# Nanobody substitutions against a SET domain-containing protein

The target is a SET domain-containing protein from Acidobacteriota.

Target sequence: MIEKRHSRIQGWGVFATEPIPKNRRIVTYAGEKITNKESLKREERYLKRGHIWCFKLNRLYVRDAAVGGNVARYINHSCTPNCYTQVIGDTIWIRAARSIRKGEELTYDYSTDGVGSVRCRCRPGCNVML

Starting nanobody, numbered sequentially rather than by an antibody scheme: EVQLVESGGGLVQPGGSLTLSCAASGFTIGIYNLAWYRQAPGKKRELVAGIFFRGLIAYADSVKGRFTISRDNAKNSVYLQMNSLRAEDTAVYYCAAIRMHKNGDNSPIYWGQGTLVTVSS

Modelled complex:
Amino acid sequence: MIEKRHSRIQGWGVFATEPIPKNRRIVTYAGEKITNKESLKREERYLKRGHIWCFKLNRLYVRDAAVGGNVARYINHSCTPNCYTQVIGDTIWIRAARSIRKGEELTYDYSTDGVGSVRCRCRPGCNVML
Amino acid sequence: EVQLVESGGGLVQPGGSLTLSCAASGFTIGIYNLAWYRQAPGKKRELVAGIFFRGLIAYADSVKGRFTISRDNAKNSVYLQMNSLRAEDTAVYYCAAIRMHKNGDNSPIYWGQGTLVTVSS
Repeated sequence: MIEKRHSRIQGWGVFATEPIPKNRRIVTYAGEKITNKESLKREERYLKRGHIWCFKLNRLYVRDAAVGGNVARYINHSCTPNCYTQVIGDTIWIRAARSIRKGEELTYDYSTDGVGSVRCRCRPGCNVML
Repeated sequence: EVQLVESGGGLVQPGGSLTLSCAASGFTIGIYNLAWYRQAPGKKRELVAGIFFRGLIAYADSVKGRFTISRDNAKNSVYLQMNSLRAEDTAVYYCAAIRMHKNGDNSPIYWGQGTLVTVSS
């Protein structure tokens, strides 16, 4: 399954405790369903404390993992991720993008649509454009 | 009420310089990614320069070495110094604040009204 541990990327991270096959549904991104307007208020406070807790569902709603969240809120970003996200209705799935070995840190790409001309700095030598 | 207000646009000759300013009110810029975008007539809005949380700075290839983005958190403002201006830099320039989400939706959430820069002989 998965567990929270110290990450070499940033703060806490989530790690595989067993091999995970490609496309396996690993965990949902849990949290309170709130409006986009309410999310803007909360996000400012969270960012001030160094946290990104909010995951967009659609144009109207956001999942806020600060309230009723689970271990998925600690999954870190990578430009070369081993996971991907899939939103089905109101459910946000974290799924394996490839086979994941025991002990690997789970990551997915945090990048946005349509803002691909700013260079990513997630690691030394990263060439991904955000 | 949240606002971003650009200023400093105008008519300038090729090779000239301008400084654009963007004053923010209703929110604190220091915790957002900040960017300048531009839109030339008949073209899509494009990213010009960004200053990110933790102080990381990036530029579009077309402006590297000529443009400099900076911010002043005490004045709640972001700036774009534009040097060695060319005709192709003619556009409406927009200041933007960009949110950060876990699903990578870091789209701009606050936009200014824009300031026109015209580079012409």

All structures and outcomes here are computed predictions, not laboratory measurements.

## CDR2 and the tip of CDR3

Trial 1. What does L56W in CDR2 do to the starting design?

Result: Predicted affinity is about unchanged, and the start remains the reference, the best design so far. The binder's Leu56 has no consistent target contact, and the tryptophan cannot be placed reliably, leaving little to interpret.

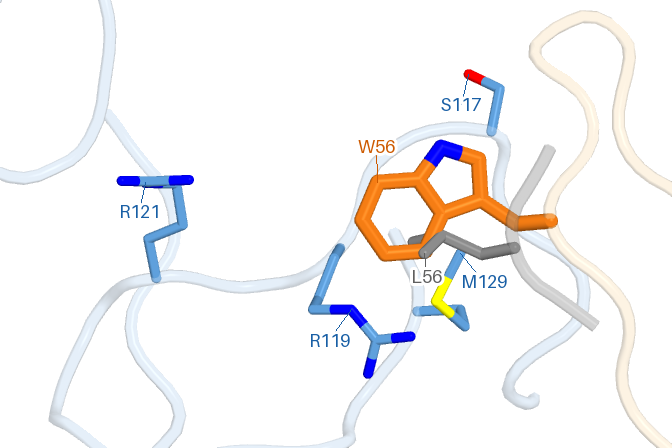
L56W, with the old side chain in gray, the new one in orange, and target residues Ser117, Arg119, Arg121 and Met129 in blue. In every panel, a dashed line is a polar contact in that particular model; the text follows the consensus of the predictions, so the two can differ.

Trial 2. How does G104Y in CDR3 compare?

Result: The calculation has no real preference, so the reference stands. Tyrosine keeps glycine's backbone hydrogen bond to target Tyr110 and rests against target Tyr110 and Leu130. There appears to be room for the ring but little reward for it.

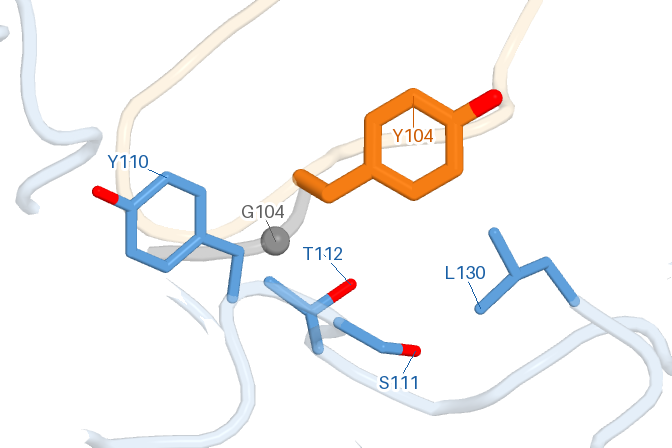
G104Y beside target Tyr110, Ser111, Thr112 and Leu130.

Trial 3. What follows from removing the neighboring side chain with N103G?

Result: Predicted affinity rises, and this variant becomes the reference. Asn103 lies against target Phe55 and Lys56 and hydrogen-bonds to the latter's backbone; Gly103 instead pairs with the backbone of target Tyr110. The binder's Lys102 changes hydrogen-bond partners, gaining the backbone of target Lys56, while its His101 loses a bond to target Glu43. Glycine's small size and flexibility probably let the loop settle along the target's main chain.

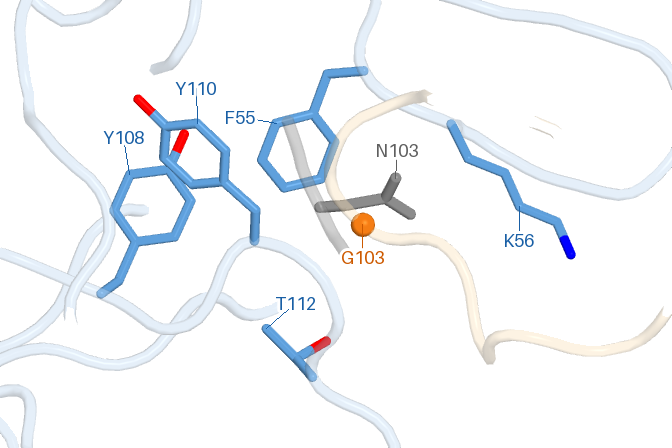
N103G among target Phe55, Lys56, Tyr108, Tyr110 and Thr112.

Trial 4. How does H101L, in the same loop, fare?

Result: It is predicted to improve binding and is carried forward. Histidine touches target Cys54 and Lys56; leucine keeps both and adds Phe55. A nonpolar side chain plausibly suits this strand better than a polar ring that has lost its hydrogen bond.

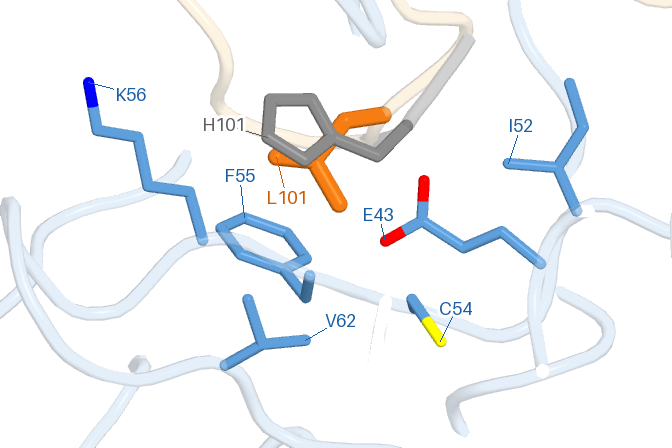
H101L with target Glu43, Cys54, Phe55, Lys56 and Val62.

Trial 5. What happens when G104D adds a negative charge to CDR3?

Result: The substitution is computed to be favorable and joins the reference. Gly104 now bonds to the backbone of target Thr112. Aspartate preserves that bond and adds a salt bridge to target Lys56, the likely source of the gain.

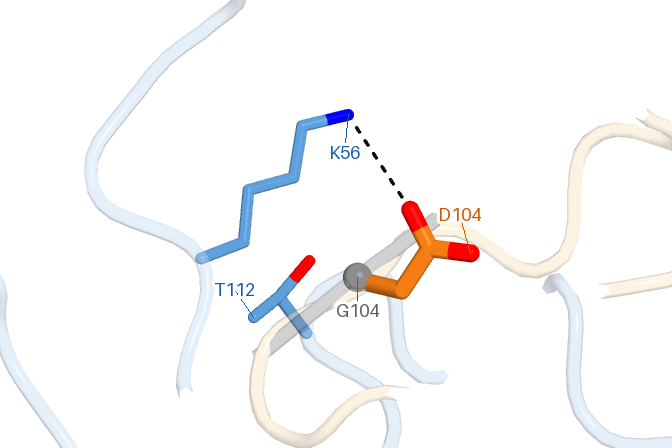
G104D with target Lys56 and Thr112.

## The CDR2 face and polar positions in CDR3

Trial 6. What is the effect of exchanging rings in CDR2 with F52H?

Result: Predicted affinity falls, so the binder keeps Phe52. Phenylalanine sits against target Val118, whereas histidine only grazes Val118, Met129 and Leu130. The smaller, more polar ring seems a poorer match for this hydrophobic patch.

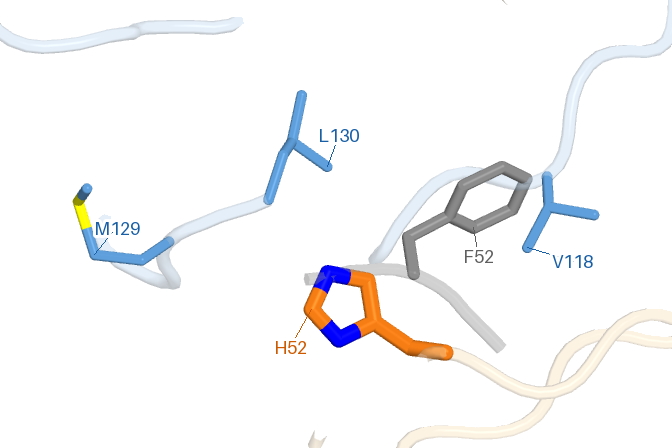
F52H near target Val118, Met129 and Leu130.

Trial 7. How do R99E and N106Y act together in CDR3?

Result: The pair is expected to hurt greatly and is dropped. Arg99 forms a salt bridge with target Glu43, hydrogen-bonds to Asn36 and leans on Leu40, while Asn106 hydrogen-bonds to target Ser111. Neither replacement can be positioned with confidence. Repulsion between Glu99 and target Glu43 is plausible, but the substitutions' effects cannot be separated.

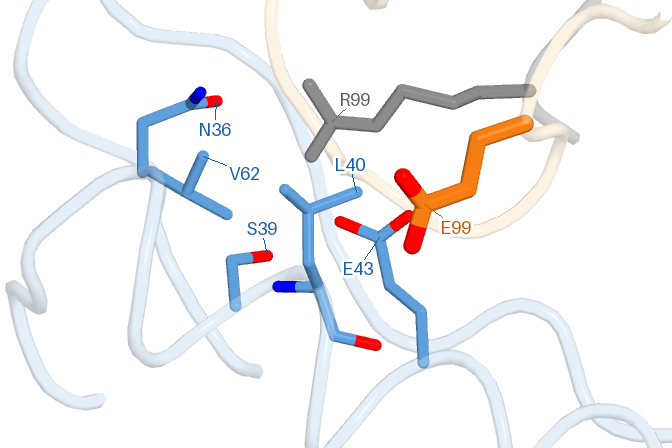
R99E, with the variant laid onto the earlier design's pose, near target Asn36, Leu40 and Glu43.

Trial 8. What about D104E with I109V, also in CDR3?

Result: The calculation disfavors them, and the reference holds. Glu104 retains aspartate's salt bridge to target Lys56 and backbone bond to Thr112, adding a bond to Ser111. Val109 loses isoleucine's faint touch on target Leu40. These small differences do not clearly explain the outcome or single out either substitution.

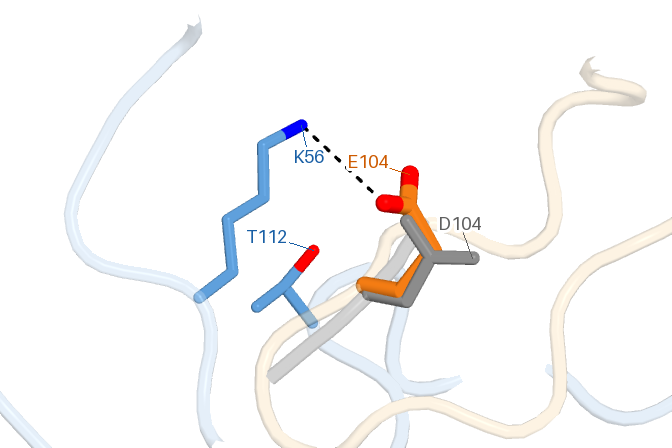
D104E with target Lys56 and Thr112.

## CDR1 at the target helix, and CDR2

Trial 9. What comes of combining I31L in CDR1 with R54G in CDR2?

Result: Together they are expected to help, and both enter the reference. Ile31 contacts Glu44 and Leu47 on a target helix; leucine also reaches Lys48. Gly54 gives up arginine's contacts with target Gln10 and Leu130. Elsewhere, the binder's Phe53 gains contact with target His77, and its Met100 with target Ile52. Better helix packing, a freer CDR2 or both could be responsible.

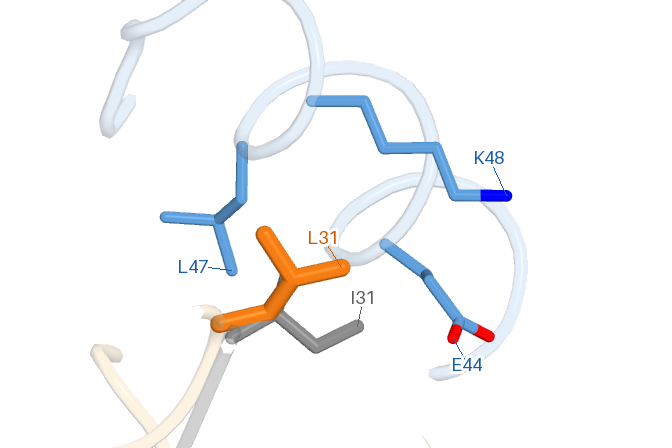
I31L against target Glu44, Leu47 and Lys48.

Trial 10. How does F52H behave in this background?

Result: Predicted affinity falls steeply, and phenylalanine stays. Phe52 now nestles against target Val115 and Leu130, while histidine holds no lasting contact. The nanobody shifts, and its Phe53 leaves target Ile52, His77 and Tyr110. This wider disruption may explain why the penalty exceeds that in trial 6.

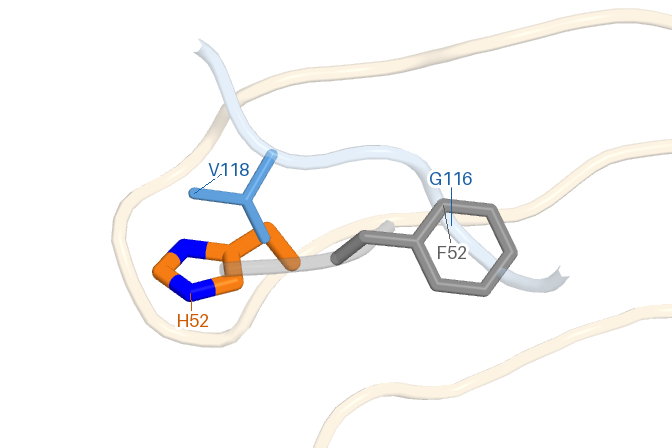
F52H, with the old binder laid onto the new pose, near target Gly116 and Val118.

Trial 11. What does a charge in CDR1, from L31D, do?

Result: It is predicted to impair binding severely and is not kept. Leucine spans target Glu44, Leu47 and Lys48, but aspartate touches only Leu47. The binder's Phe53 also loses target His77. A short carboxylate probably covers the helix poorly and may be repelled by Glu44.

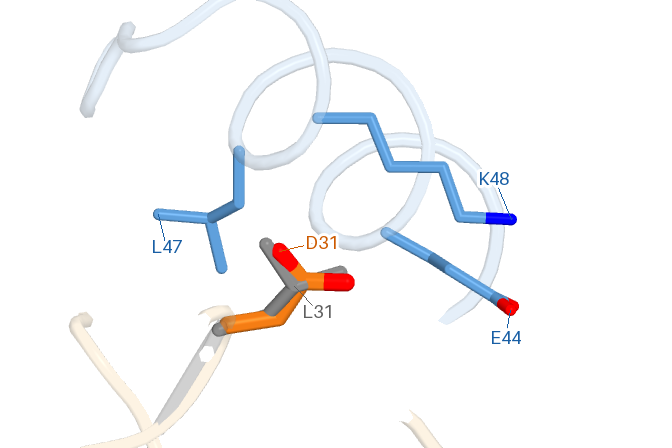
L31D against target Glu44, Leu47 and Lys48.

## CDR3 between the target's strand and loop

Trial 12. What happens when L101H and G103N restore the starting residues at these positions?

Result: The combination is strongly disfavored by the calculation, leaving the reference in place. His101 gains a hydrogen bond to target Glu43 but loses leucine's contacts with Phe55 and Lys56. Asn103 reaches those residues while keeping the backbone bond to target Tyr110. The nanobody moves, and CDR2 loses contacts with target Arg119 and Cys122. The direction agrees with trials 3 and 4, though each substitution's share is unknown.

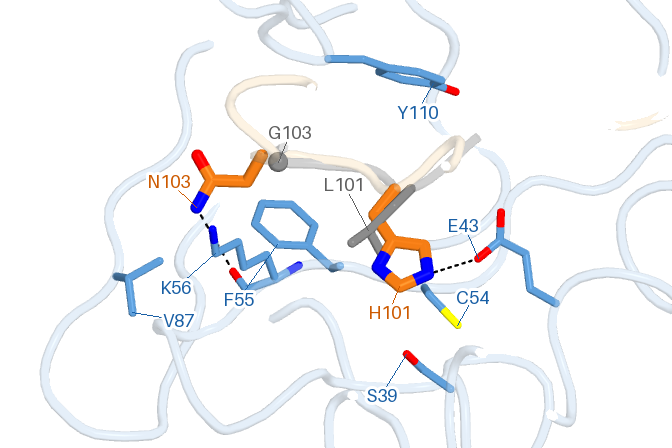
L101H and G103N among target Glu43, Cys54, Phe55, Lys56 and Tyr110.

Trial 13. How does the loop respond to D104P?

Result: Proline is computed to be unfavorable, so Asp104 remains. Aspartate's salt bridge to target Lys56 and hydrogen bonds to Thr112 give way to glancing contacts with Phe55, Lys56 and Ser111. Proline has neither a charge nor a backbone NH, which likely accounts for the loss.

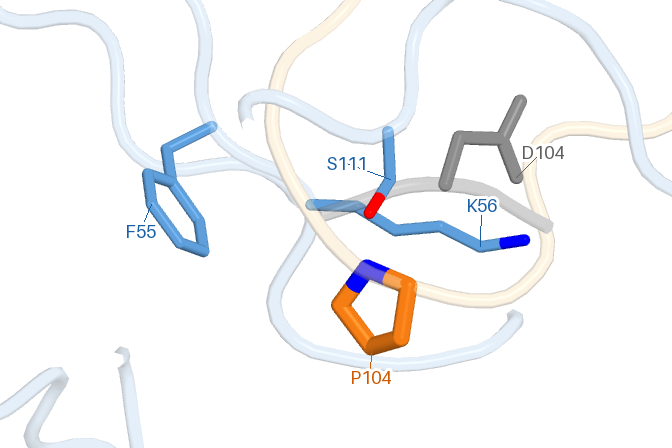
D104P near target Phe55, Lys56 and Ser111.

Trial 14. What does N106D, an acid in place of an amide, change?

Result: It is expected to hurt, and the reference keeps Asn106. Both residues hydrogen-bond to target Ser111, but aspartate loses the contact with target Val115. A charge may be costly beside this nonpolar side chain without a salt bridge to compensate.

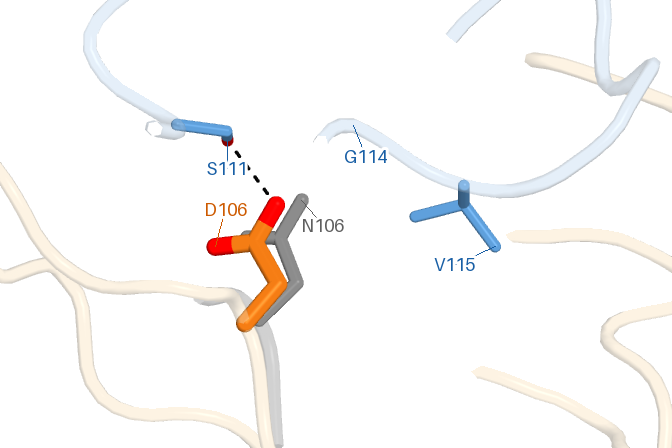
N106D beside target Ser111, Gly114 and Val115.

Trial 15. What is the outcome of adding a hydrophobic side chain with G103L?

Result: Predicted affinity falls sharply, and Gly103 is retained. Glycine pairs with the backbone of target Tyr110, whereas leucine has no dependable modelled position. Crowding is only an inference, but it fits the preference for glycine over asparagine too.

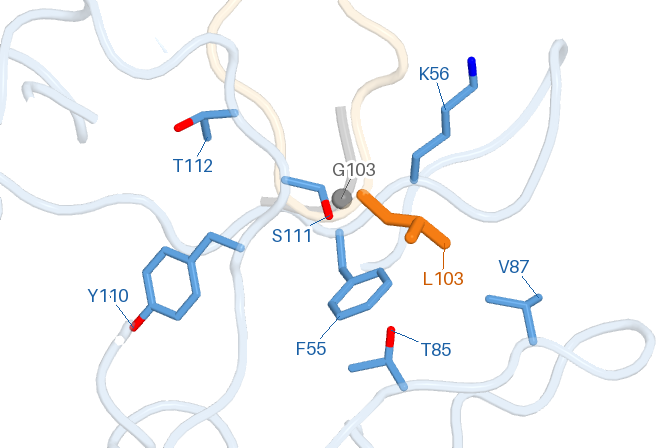
G103L among target Phe55, Lys56, Val87 and Tyr110.

## The aromatic face of CDR2

Trial 16. How does F53I compare with the reference?

Result: It is computed to be highly unfavorable and is set aside. The binder's Phe53 fits against target Ile52, His77 and Tyr110; isoleucine merely brushes target Leu47. The pose changes, with contacts to target Arg119 and Cys122 lost. Hydrophobicity alone appears insufficient where a broad, flat ring can meet other rings.

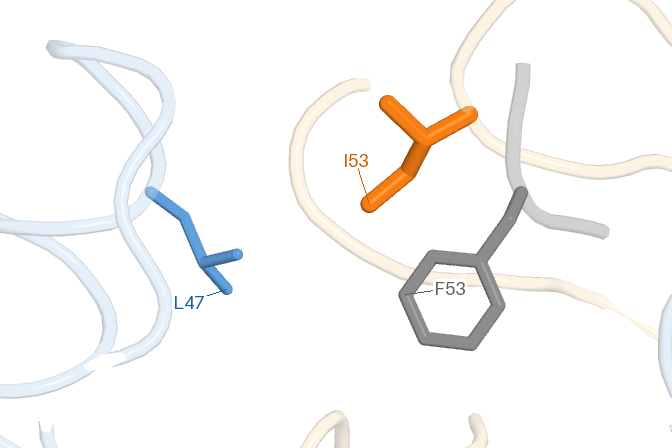
F53I, with the old binder laid onto the new pose, near target Leu47.

## The interface as a whole

The best design in the series carries I31L, R54G, H101L, N103G and G104D. Its predicted binding is far better than the start's, and its interface is modelled with confidence.

Its sequence: EVQLVESGGGLVQPGGSLTLSCAASGFTIGLYNLAWYRQAPGKKRELVAGIFFGGLIAYADSVKGRFTISRDNAKNSVYLQMNSLRAEDTAVYYCAAIRMLKGDDNSPIYWGQGTLVTVSS

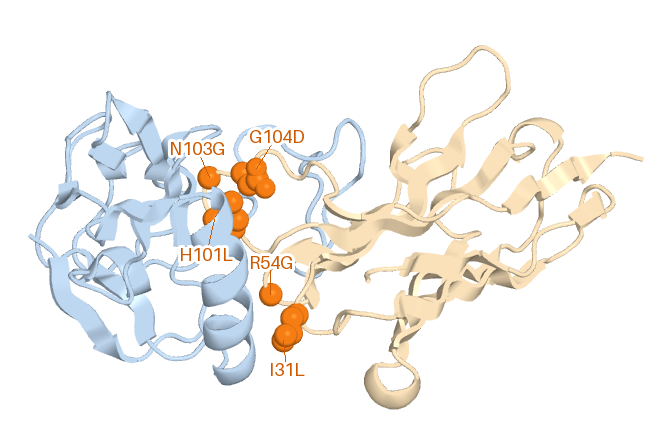
The whole final complex, with the target in pale blue, the binder in pale orange and side chains that differ from the start as orange spheres.

The predictions favor a CDR3 that pairs with the target's backbone, with nonpolar Leu101 on the strand, glycine at 103, and Asp104 facing target Lys56. Neutral Asn106 is preferred to aspartate. The binder's Arg99 pairs with target Glu43 but is never varied alone, and its Lys102, lodged among target aromatics, is never varied at all.

Outside CDR3, they favor phenylalanines at binder positions 52 and 53, and a nonpolar residue at 31 against the helix, where leucine's advantage over isoleucine is seen only alongside Gly54. Backbone bonds from binder Ile57 and Tyr59 to target Arg121 and Arg119 extend the modelled interface.

The calculations argue against acids at binder positions 31 and 106, histidine at 52 or 101, isoleucine at 53, added bulk at 103 and proline at 104. They also disfavor R99E with N106Y, and D104E with I109V.